# Editing a nanobody against thioredoxin

The target is a thioredoxin from Bacillota, a small protein of the family known for thiol–disulfide exchange. The site addressed here combines a helical stretch with neighbouring loops.

Target sequence: MVNQLTRENFEKVIKENSIVVVEFYSATCKHCKKLEAGIAELSEEAGNEVYFGKVLVSDELALADEYEITSVPTLLYFKDGEIREKSIGFTHKLIIAENIKKL

Starting nanobody: EVQLVESGGGLVQPGGSLTLSCAASGSLPALTNYAWYRQAPGKKRELVAGILSGLKPTYADSVKGRFTISRDNAKNSVYLQMNSLRAEDTAVYYCAVIDEDSFRIIHWGQGTLVTVSS

Modelled complex:
């Protein structure tokens, strides 16, 4: 399950979950839609071990700026509240899974 | 080619006001996404305000309630009204156009300096 994140819940989610993967996306982004299909599959396979979230950049321009998001899709990988990895552009679900294992 | 030219910067006392303007030349879509960024000496560039197509304006927390972004599509212009200015607002202010699909900044202005003397 991929949860919508906003400024109100972003920091809480990052701090309360050991592993968080966040997609920054836009509503019209074709590469984002392809990425989201792969993330949805991965989230079903990972169960509750990884928290998957997404941020709509048009609604959260300031949040995206705080995390230096300059294009979409972008994935940020958090471990214990800290950014450990970043993927820019479309990223295949197997690569995402590999990046998670390396955290 | 699209060019963004900022104006309206200058020296102002704390508590004062300035209006920044950004004129876009060239061909832009009717539903163009504009933003203002600023960069203070020794600091990274940061978002100030954005006015994205079909959405209400967005502001950085540090300027919310004091700054207002607006646009005039007939003049291909975007504005930043800055009220209750503080020393920490001192920076070079940049106008930018954000591509709706990729979220990339595709045009930057040259910048206009705002100095707020304490």
């Amino acid at each position: 399950m991929v949860n919508q994140l906003t400024r109100e819940n972003f920091e809480k989610v990052i701090k309360e979950n050991s592993i968080v993967v966040v997609e920054f996306y836009s509503a019209t982004c074709k590469h984002c839609k392809k990425l989201e299909a792969g993330i949805a599959e991965l989230s079903e396979e990972a169960g509750n071990e990884v928290y998957f979230g997404k941020v709509l950049v048009s609604d959260e321009l300031a949040l995206a700026d705080e995390y230096e998001i300059t294009s979409v899709p972008t994935l940020l990988y958090f471990k214990d509240g800290e950014i450990r990895e970043k993927s820019i552009g479309f990223t295949h679900k197997l690569i995402i899974a590999e990046n998670i294992k390396k955290l | 080619e699209v060019q963004l030219v900022e104006s309206g910067g200058g020296l102002v006392q704390p508590g004062g006001s300035l209006t920044l303007s950004c004129a876009a030349s060239g061909s832009l879509p009717a539903l163009t996404n504009y933003a203002w960024y600023r960069q203070a000496p020794g600091k990274k560039r940061e978002l100030v305000a954005g006015i994205l197509s079909g959405l209400k304006p967005t502001y950085a927390d540090s300027v919310k309630g004091r700054f207002t972004i607006s646009r005039d599509n007939a003049k291909n212009s975007v504005y930043l009204q800055m009220n209750s200015l503080r020393a920490e607002d001192t920076a070079v202010y940049y106008c930018a156009v954000i591509d709706e699909d990729s979220f990339r900044i595709i045009h930057w202005g040259q910048g206009t300096l705002v100095t707020v003397s304490s």

Residues are numbered sequentially along each chain, without an antibody scheme. At the start, the binder's CDR3 reaches the target loops around Ser26 and Val72, while its CDR2 and framework meet the helical stretch from Ser58 to Asp65. All structures and binding effects here are computed predictions, and experiments could tell a different story.

## Round 1: What does T58N do in CDR2?

Prediction: The modelled interface improves, and T58N is kept. Binder Thr58 only grazes target Leu61 and Ala62. Asparagine rests against Leu61 and hydrogen-bonds to the backbone of target Asp59, Leu61 and Ala62. Its amide probably reaches main-chain groups that threonine cannot. Elsewhere, binder Leu52 gains contact with target Leu61, while binder Asp101 loses its bond to target Cys29.

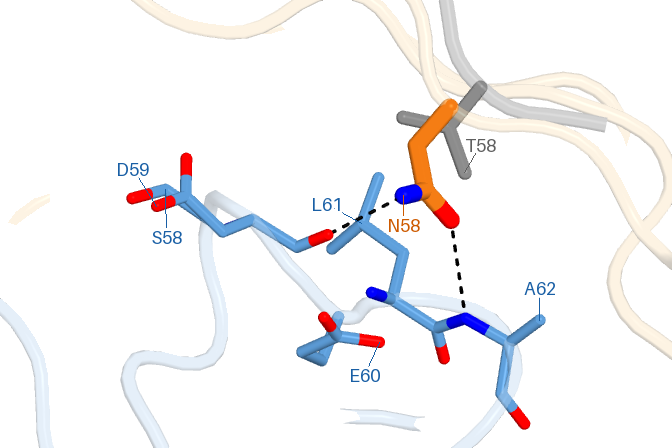
T58N beside target Asp59, Leu61 and Ala62, with the old side chain gray, the new one orange and target residues blue. In every panel, a dashed line is a polar contact in that particular model; the text follows the consensus of the predictions, so the two can differ.

## Round 2: How does R104S fare in CDR3?

Prediction: This variant is predicted to bind worse, so binder Arg104 stays. Serine trades arginine's packing against target Ser71 for a hydrogen bond to the backbone of target Thr70, apparently a poor exchange.

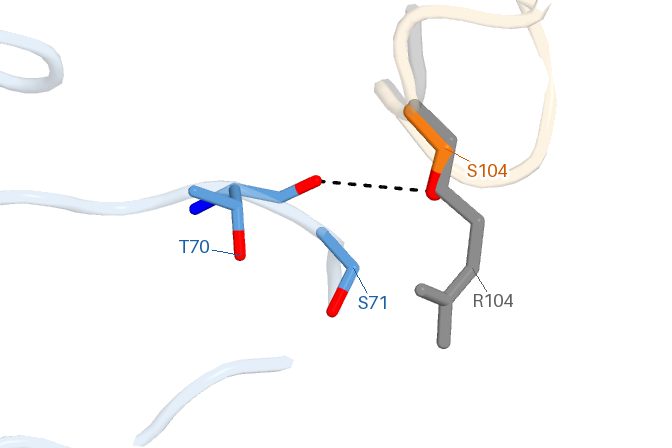
R104S beside target Thr70 and Ser71.

## Round 3: What follows from F103A in CDR3?

Prediction: F103A comes out far behind and is dropped. Binder Phe103 nestles among target Val57, Leu61, Ala64, Ile69, Ser71 and Val72. With alanine, the binder cannot be placed reliably, plausibly because a methyl group leaves this largely hydrophobic patch unfilled.

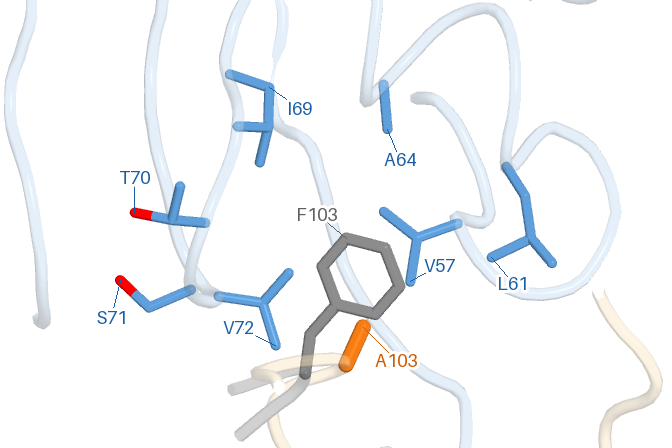
F103A laid onto the earlier design's pose, among target Val57, Leu61, Ile69 and Val72.

## Round 4: What if CDR3 takes E100S and F103L together?

Prediction: Modelled binding is much weaker, and neither edit is kept. Before, binder Glu100 bonds through its backbone to target Ser26 and binder Phe103 covers the hydrophobic patch. Afterwards, no dependable binding arrangement emerges. Losing the aromatic ring is a likely cause, though the two edits cannot be separated.

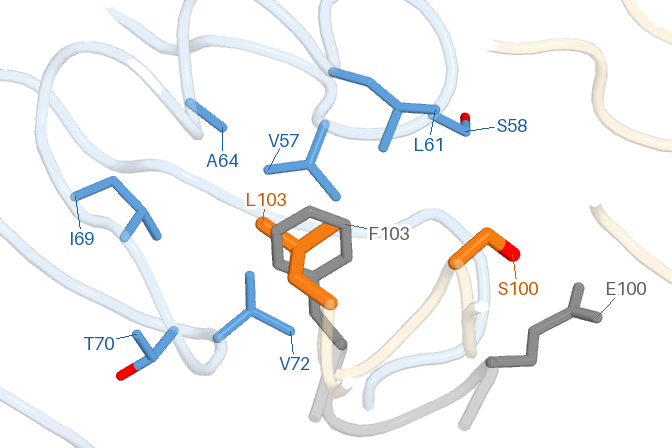
F103L and E100S, with target Val57, Leu61, Ile69 and Val72.

## Round 5: How do L52T and Y59G affect CDR2?

Prediction: The pair comes out ahead, and both edits carry forward. Binder Leu52 lies against target Ser58 and Leu61, whereas threonine just brushes Ser58. Binder position 59 hardly meets target Ala62 before or after. Binder Asp101 regains its bond to the target Cys29 backbone, and binder Asn58 loses its bond to Ala62. These contacts do not clearly explain the gain or credit either edit.

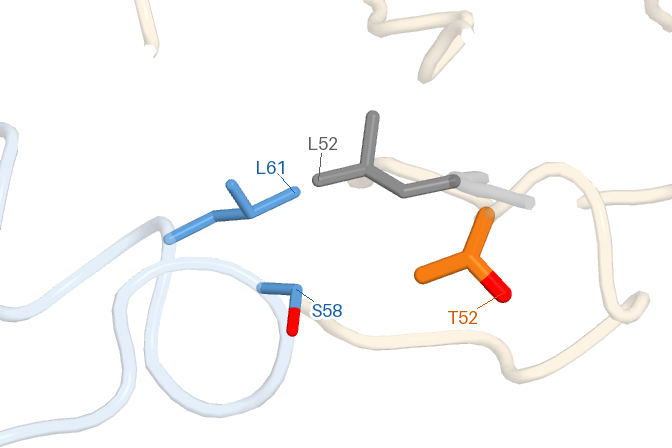
L52T beside target Ser58 and Leu61.

## Round 6: What happens with S102H in CDR3?

Prediction: The modelled interface deteriorates sharply, so binder Ser102 remains. Serine shares a backbone-to-backbone hydrogen bond with target Val72. Histidine loses it and merely skims target Ser26 and Thr28. Binder Glu100 and Asp101 lose bonds too, while contacts along the target helix rearrange. The larger ring may push CDR3 out of register.

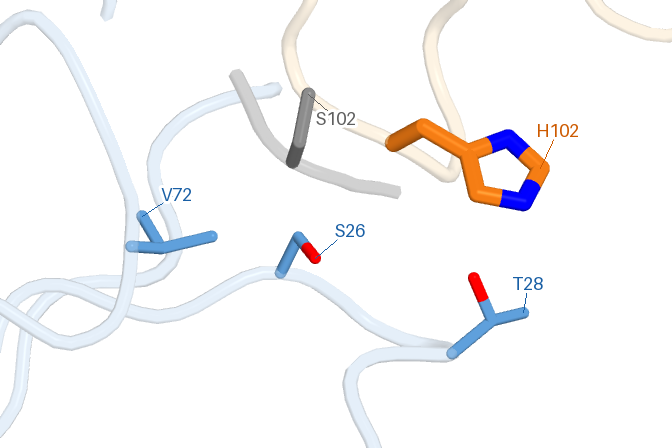
S102H with target Ser26, Thr28 and Val72.

## Round 7: What does N33I do in CDR1?

Prediction: Modelled binding is much stronger, and N33I joins the best design so far. Binder Asn33 scarcely reaches target Leu61, while isoleucine presses against both target Ser58 and Leu61. A nonpolar side chain probably suits the leucine better than an amide does. Nearby, binder Asn58 shifts a hydrogen bond from the backbone of target Asp59 to that of Ser58.

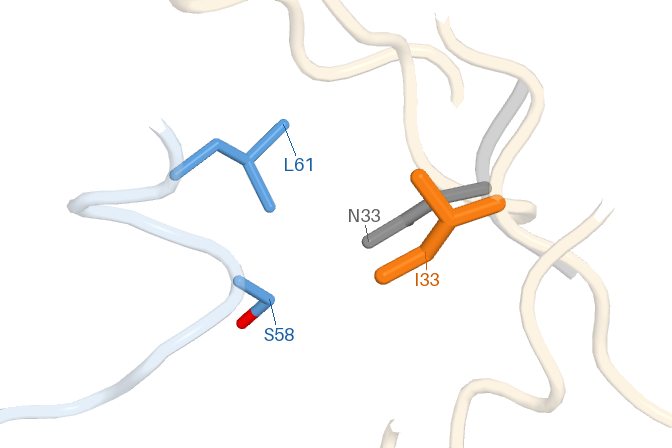
N33I beside target Ser58 and Leu61.

## Round 8: What about T52H in CDR2 with R104Q in CDR3?

Prediction: Computed binding is essentially unchanged, and neither edit is kept. Binder His52 makes fuller contact with target Ser58 than threonine does and hydrogen-bonds to target Asp59. Binder Gln104 preserves the packing against target Ser71. The added contacts bring no evident net benefit.

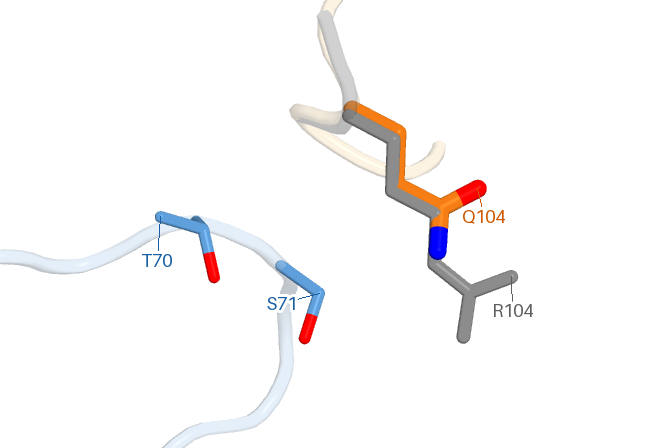
R104Q beside target Thr70 and Ser71.

## Round 9: How does D101S fare in CDR3?

Prediction: It comes out about level, so binder Asp101 stays. Serine still hydrogen-bonds to target Ser26 and Thr28. It gives up packing against Thr28 and the bond to target Cys29, but adds a bond to Thr28's backbone. A negative charge seems unnecessary here.

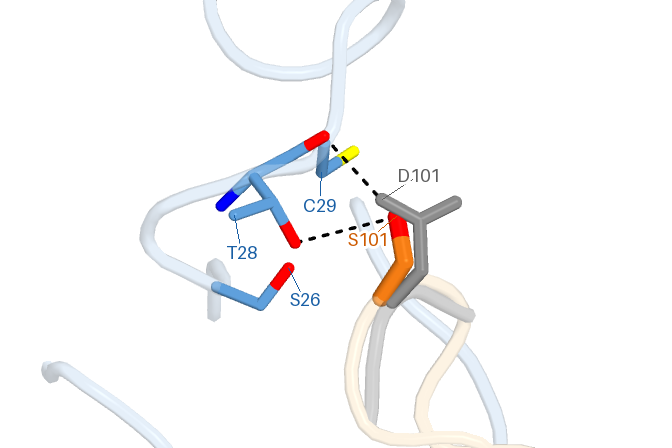
D101S with target Ser26, Thr28 and Cys29.

## Round 10: What if K56R in CDR2 accompanies D101S?

Prediction: The pair is predicted to bind about as well and is set aside. Binder Arg56 preserves lysine's salt bridge to target Asp59, as suits another positive side chain. Binder Ser101 again bonds to target Ser26 and Thr28 but not Cys29.

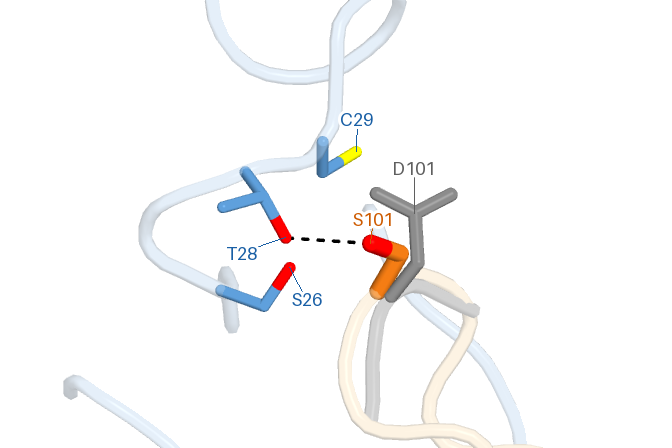
D101S beside target Ser26, Thr28 and Cys29.

## Round 11: What comes of N58F in CDR2?

Prediction: Computed binding is greatly reduced, and binder Asn58 is retained. Asparagine bonds to the backbone of target Ser58 and Leu61 and sits against Asp59 and Leu61. Phenylalanine yields no trustworthy placement of the binder. Its ring cannot make those hydrogen bonds and may be too bulky.

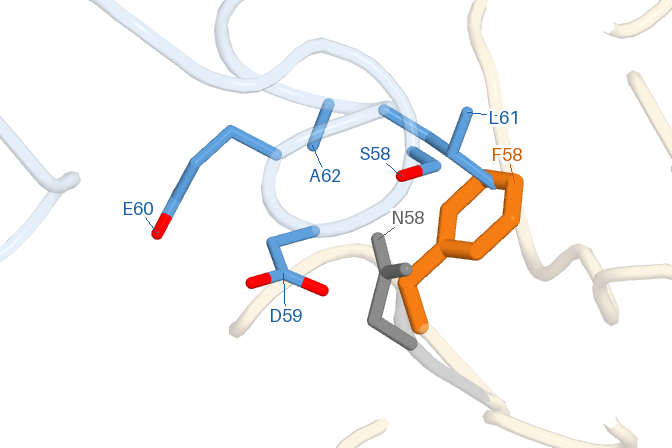
N58F laid onto the earlier design's pose, beside target Ser58, Asp59 and Leu61.

## Round 12: How do N58W and F103Y fare together?

Prediction: They fall far behind and are discarded. Binder Tyr103 touches the same target residues as phenylalanine. Binder Trp58 leans on target Leu61 and Ala62 without asparagine's hydrogen bonds, and binder Ile33 and Leu47 lose packing. That casts suspicion on tryptophan, although tyrosine's hydroxyl could also carry a cost.

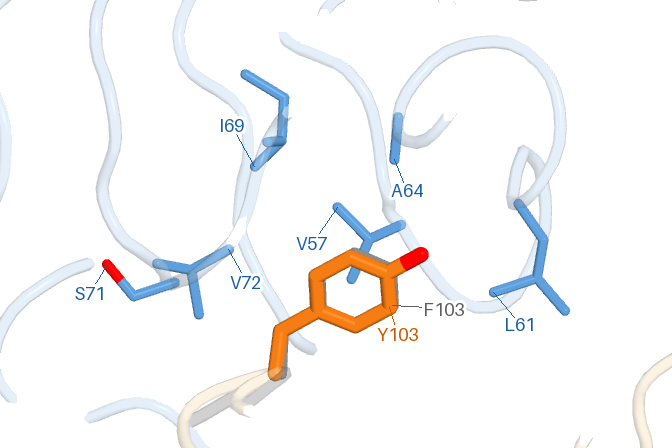
F103Y among target Val57, Leu61, Ile69 and Val72.

## Round 13: What does K56H do in CDR2?

Prediction: Modelled binding holds steady, and binder Lys56 stays. Histidine loses the salt bridge to target Asp59 and finds no lasting replacement contact. The bridge may contribute little, as is common where water competes for the charges.

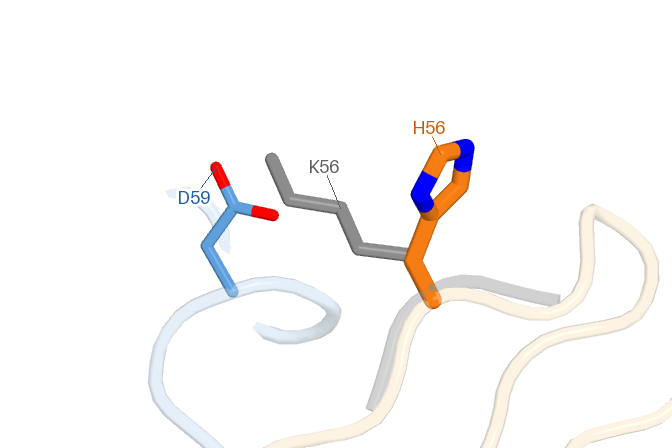
K56H beside target Asp59.

## Round 14: What happens with I33E in CDR1?

Prediction: This variant is predicted to bind far worse and is dropped. Binder Ile33 contacts target Ser58 and Leu61, while glutamate keeps only Leu61. Placing a charge against that hydrophobic side chain is probably costly.

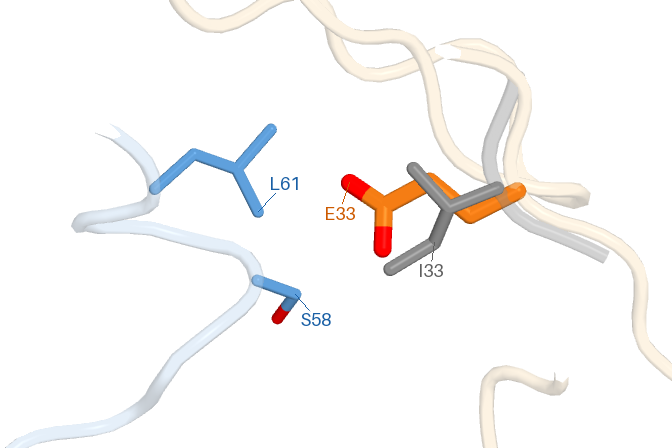
I33E beside target Ser58 and Leu61.

## Round 15: What about Y34M in CDR1 with R104I in CDR3?

Prediction: The modelled interface is about as good, and neither edit is adopted. Binder position 34 has no persistent target contact either way. Binder Ile104 packs against target Ser71 as arginine does, suggesting that this contact matters more than the charge.

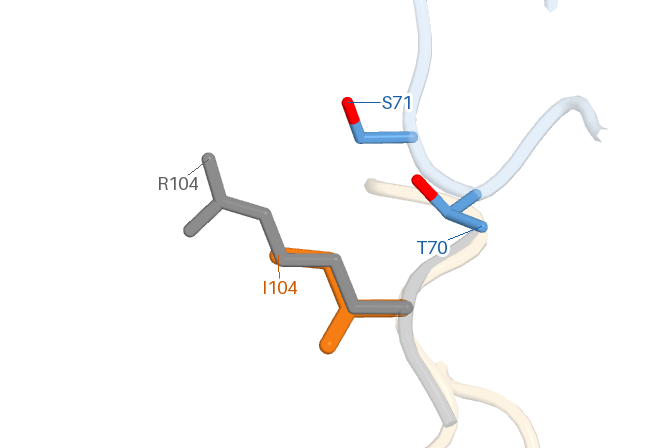
R104I beside target Thr70 and Ser71.

## Round 16: How does I33L fare in CDR1?

Prediction: It finishes roughly even, so binder Ile33 remains. Like glutamate, leucine keeps contact with target Leu61 and loses Ser58. Their different outcomes point to nonpolar character as the feature that counts.

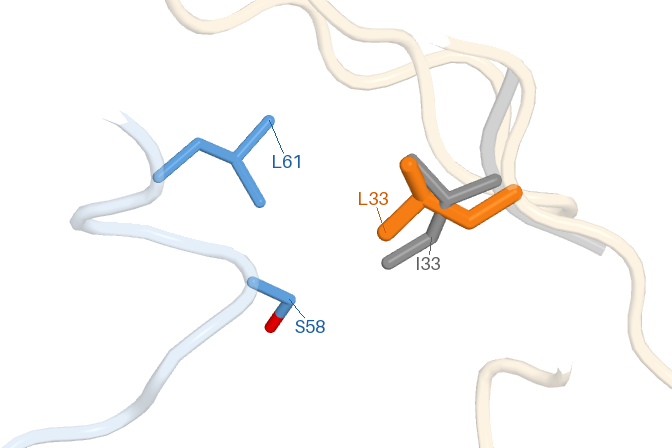
I33L beside target Ser58 and Leu61.

## Round 17: What follows from L31Q in CDR1?

Prediction: Computed binding is about the same, and the edit is left out. Binder Leu31 and its glutamine replacement both only graze target Thr28, so their chemistry probably has little influence.

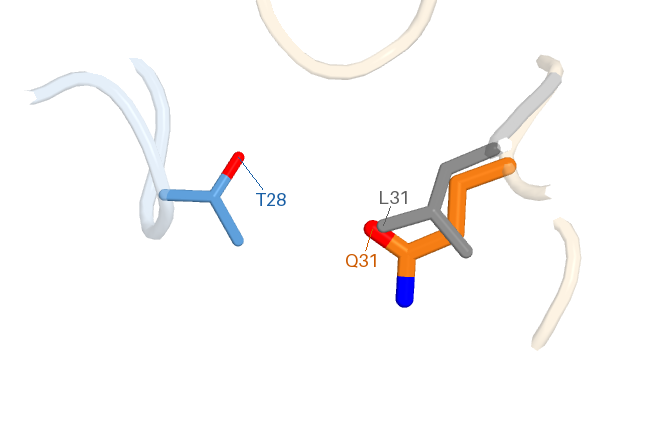
L31Q beside target Thr28.

## Round 18: What does K56Y do in CDR2?

Prediction: Expected binding is much the same, and binder Lys56 stays. Tyrosine gives up the salt bridge to target Asp59 and makes no stable contact, while binder Ile33 slips off target Ser58. Both contacts again look dispensable.

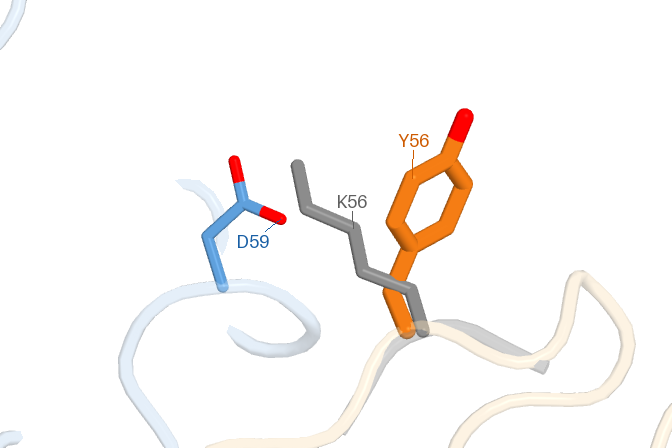
K56Y beside target Asp59.

## What this target wants from a binder

The best design overall comes from round 7 and carries N33I, L52T, T58N and Y59G. It is predicted to bind far better than the start, with a confidently modelled interface.

Final sequence: EVQLVESGGGLVQPGGSLTLSCAASGSLPALTIYAWYRQAPGKKRELVAGITSGLKPNGADSVKGRFTISRDNAKNSVYLQMNSLRAEDTAVYYCAVIDEDSFRIIHWGQGTLVTVSS

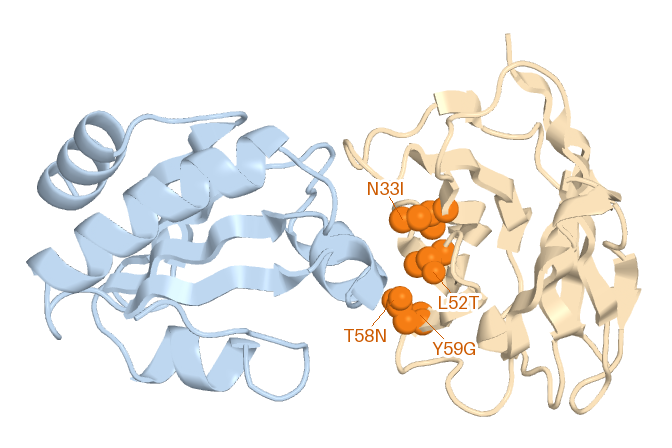
The final complex, with the target pale blue, the binder pale orange and side chains that differ from the start as orange spheres.

The predictions favor hydrophobic cover around target Leu61: phenylalanine at binder position 103, reaching across to target Ile69 and Val72, and isoleucine or leucine at binder position 33. They also favor compact residues that bond to the target's backbone, with binder Asn58 along the helix and Ser102 against target Val72. Binder Thr52 and Gly59 are favored as a pair. In the binder's framework, Leu47 meets the helix and Asp61 forms a salt bridge with target Arg7, though neither is tested by an edit.

Binder position 104 appears to need a side chain that can pack against target Ser71, position 101 accepts aspartate or serine, and positions 31 and 56 tolerate the replacements tried. The predictions argue against shrinking binder Phe103, or placing a bulky aromatic at 58, histidine at 102, serine at 104 or a negative charge at 33.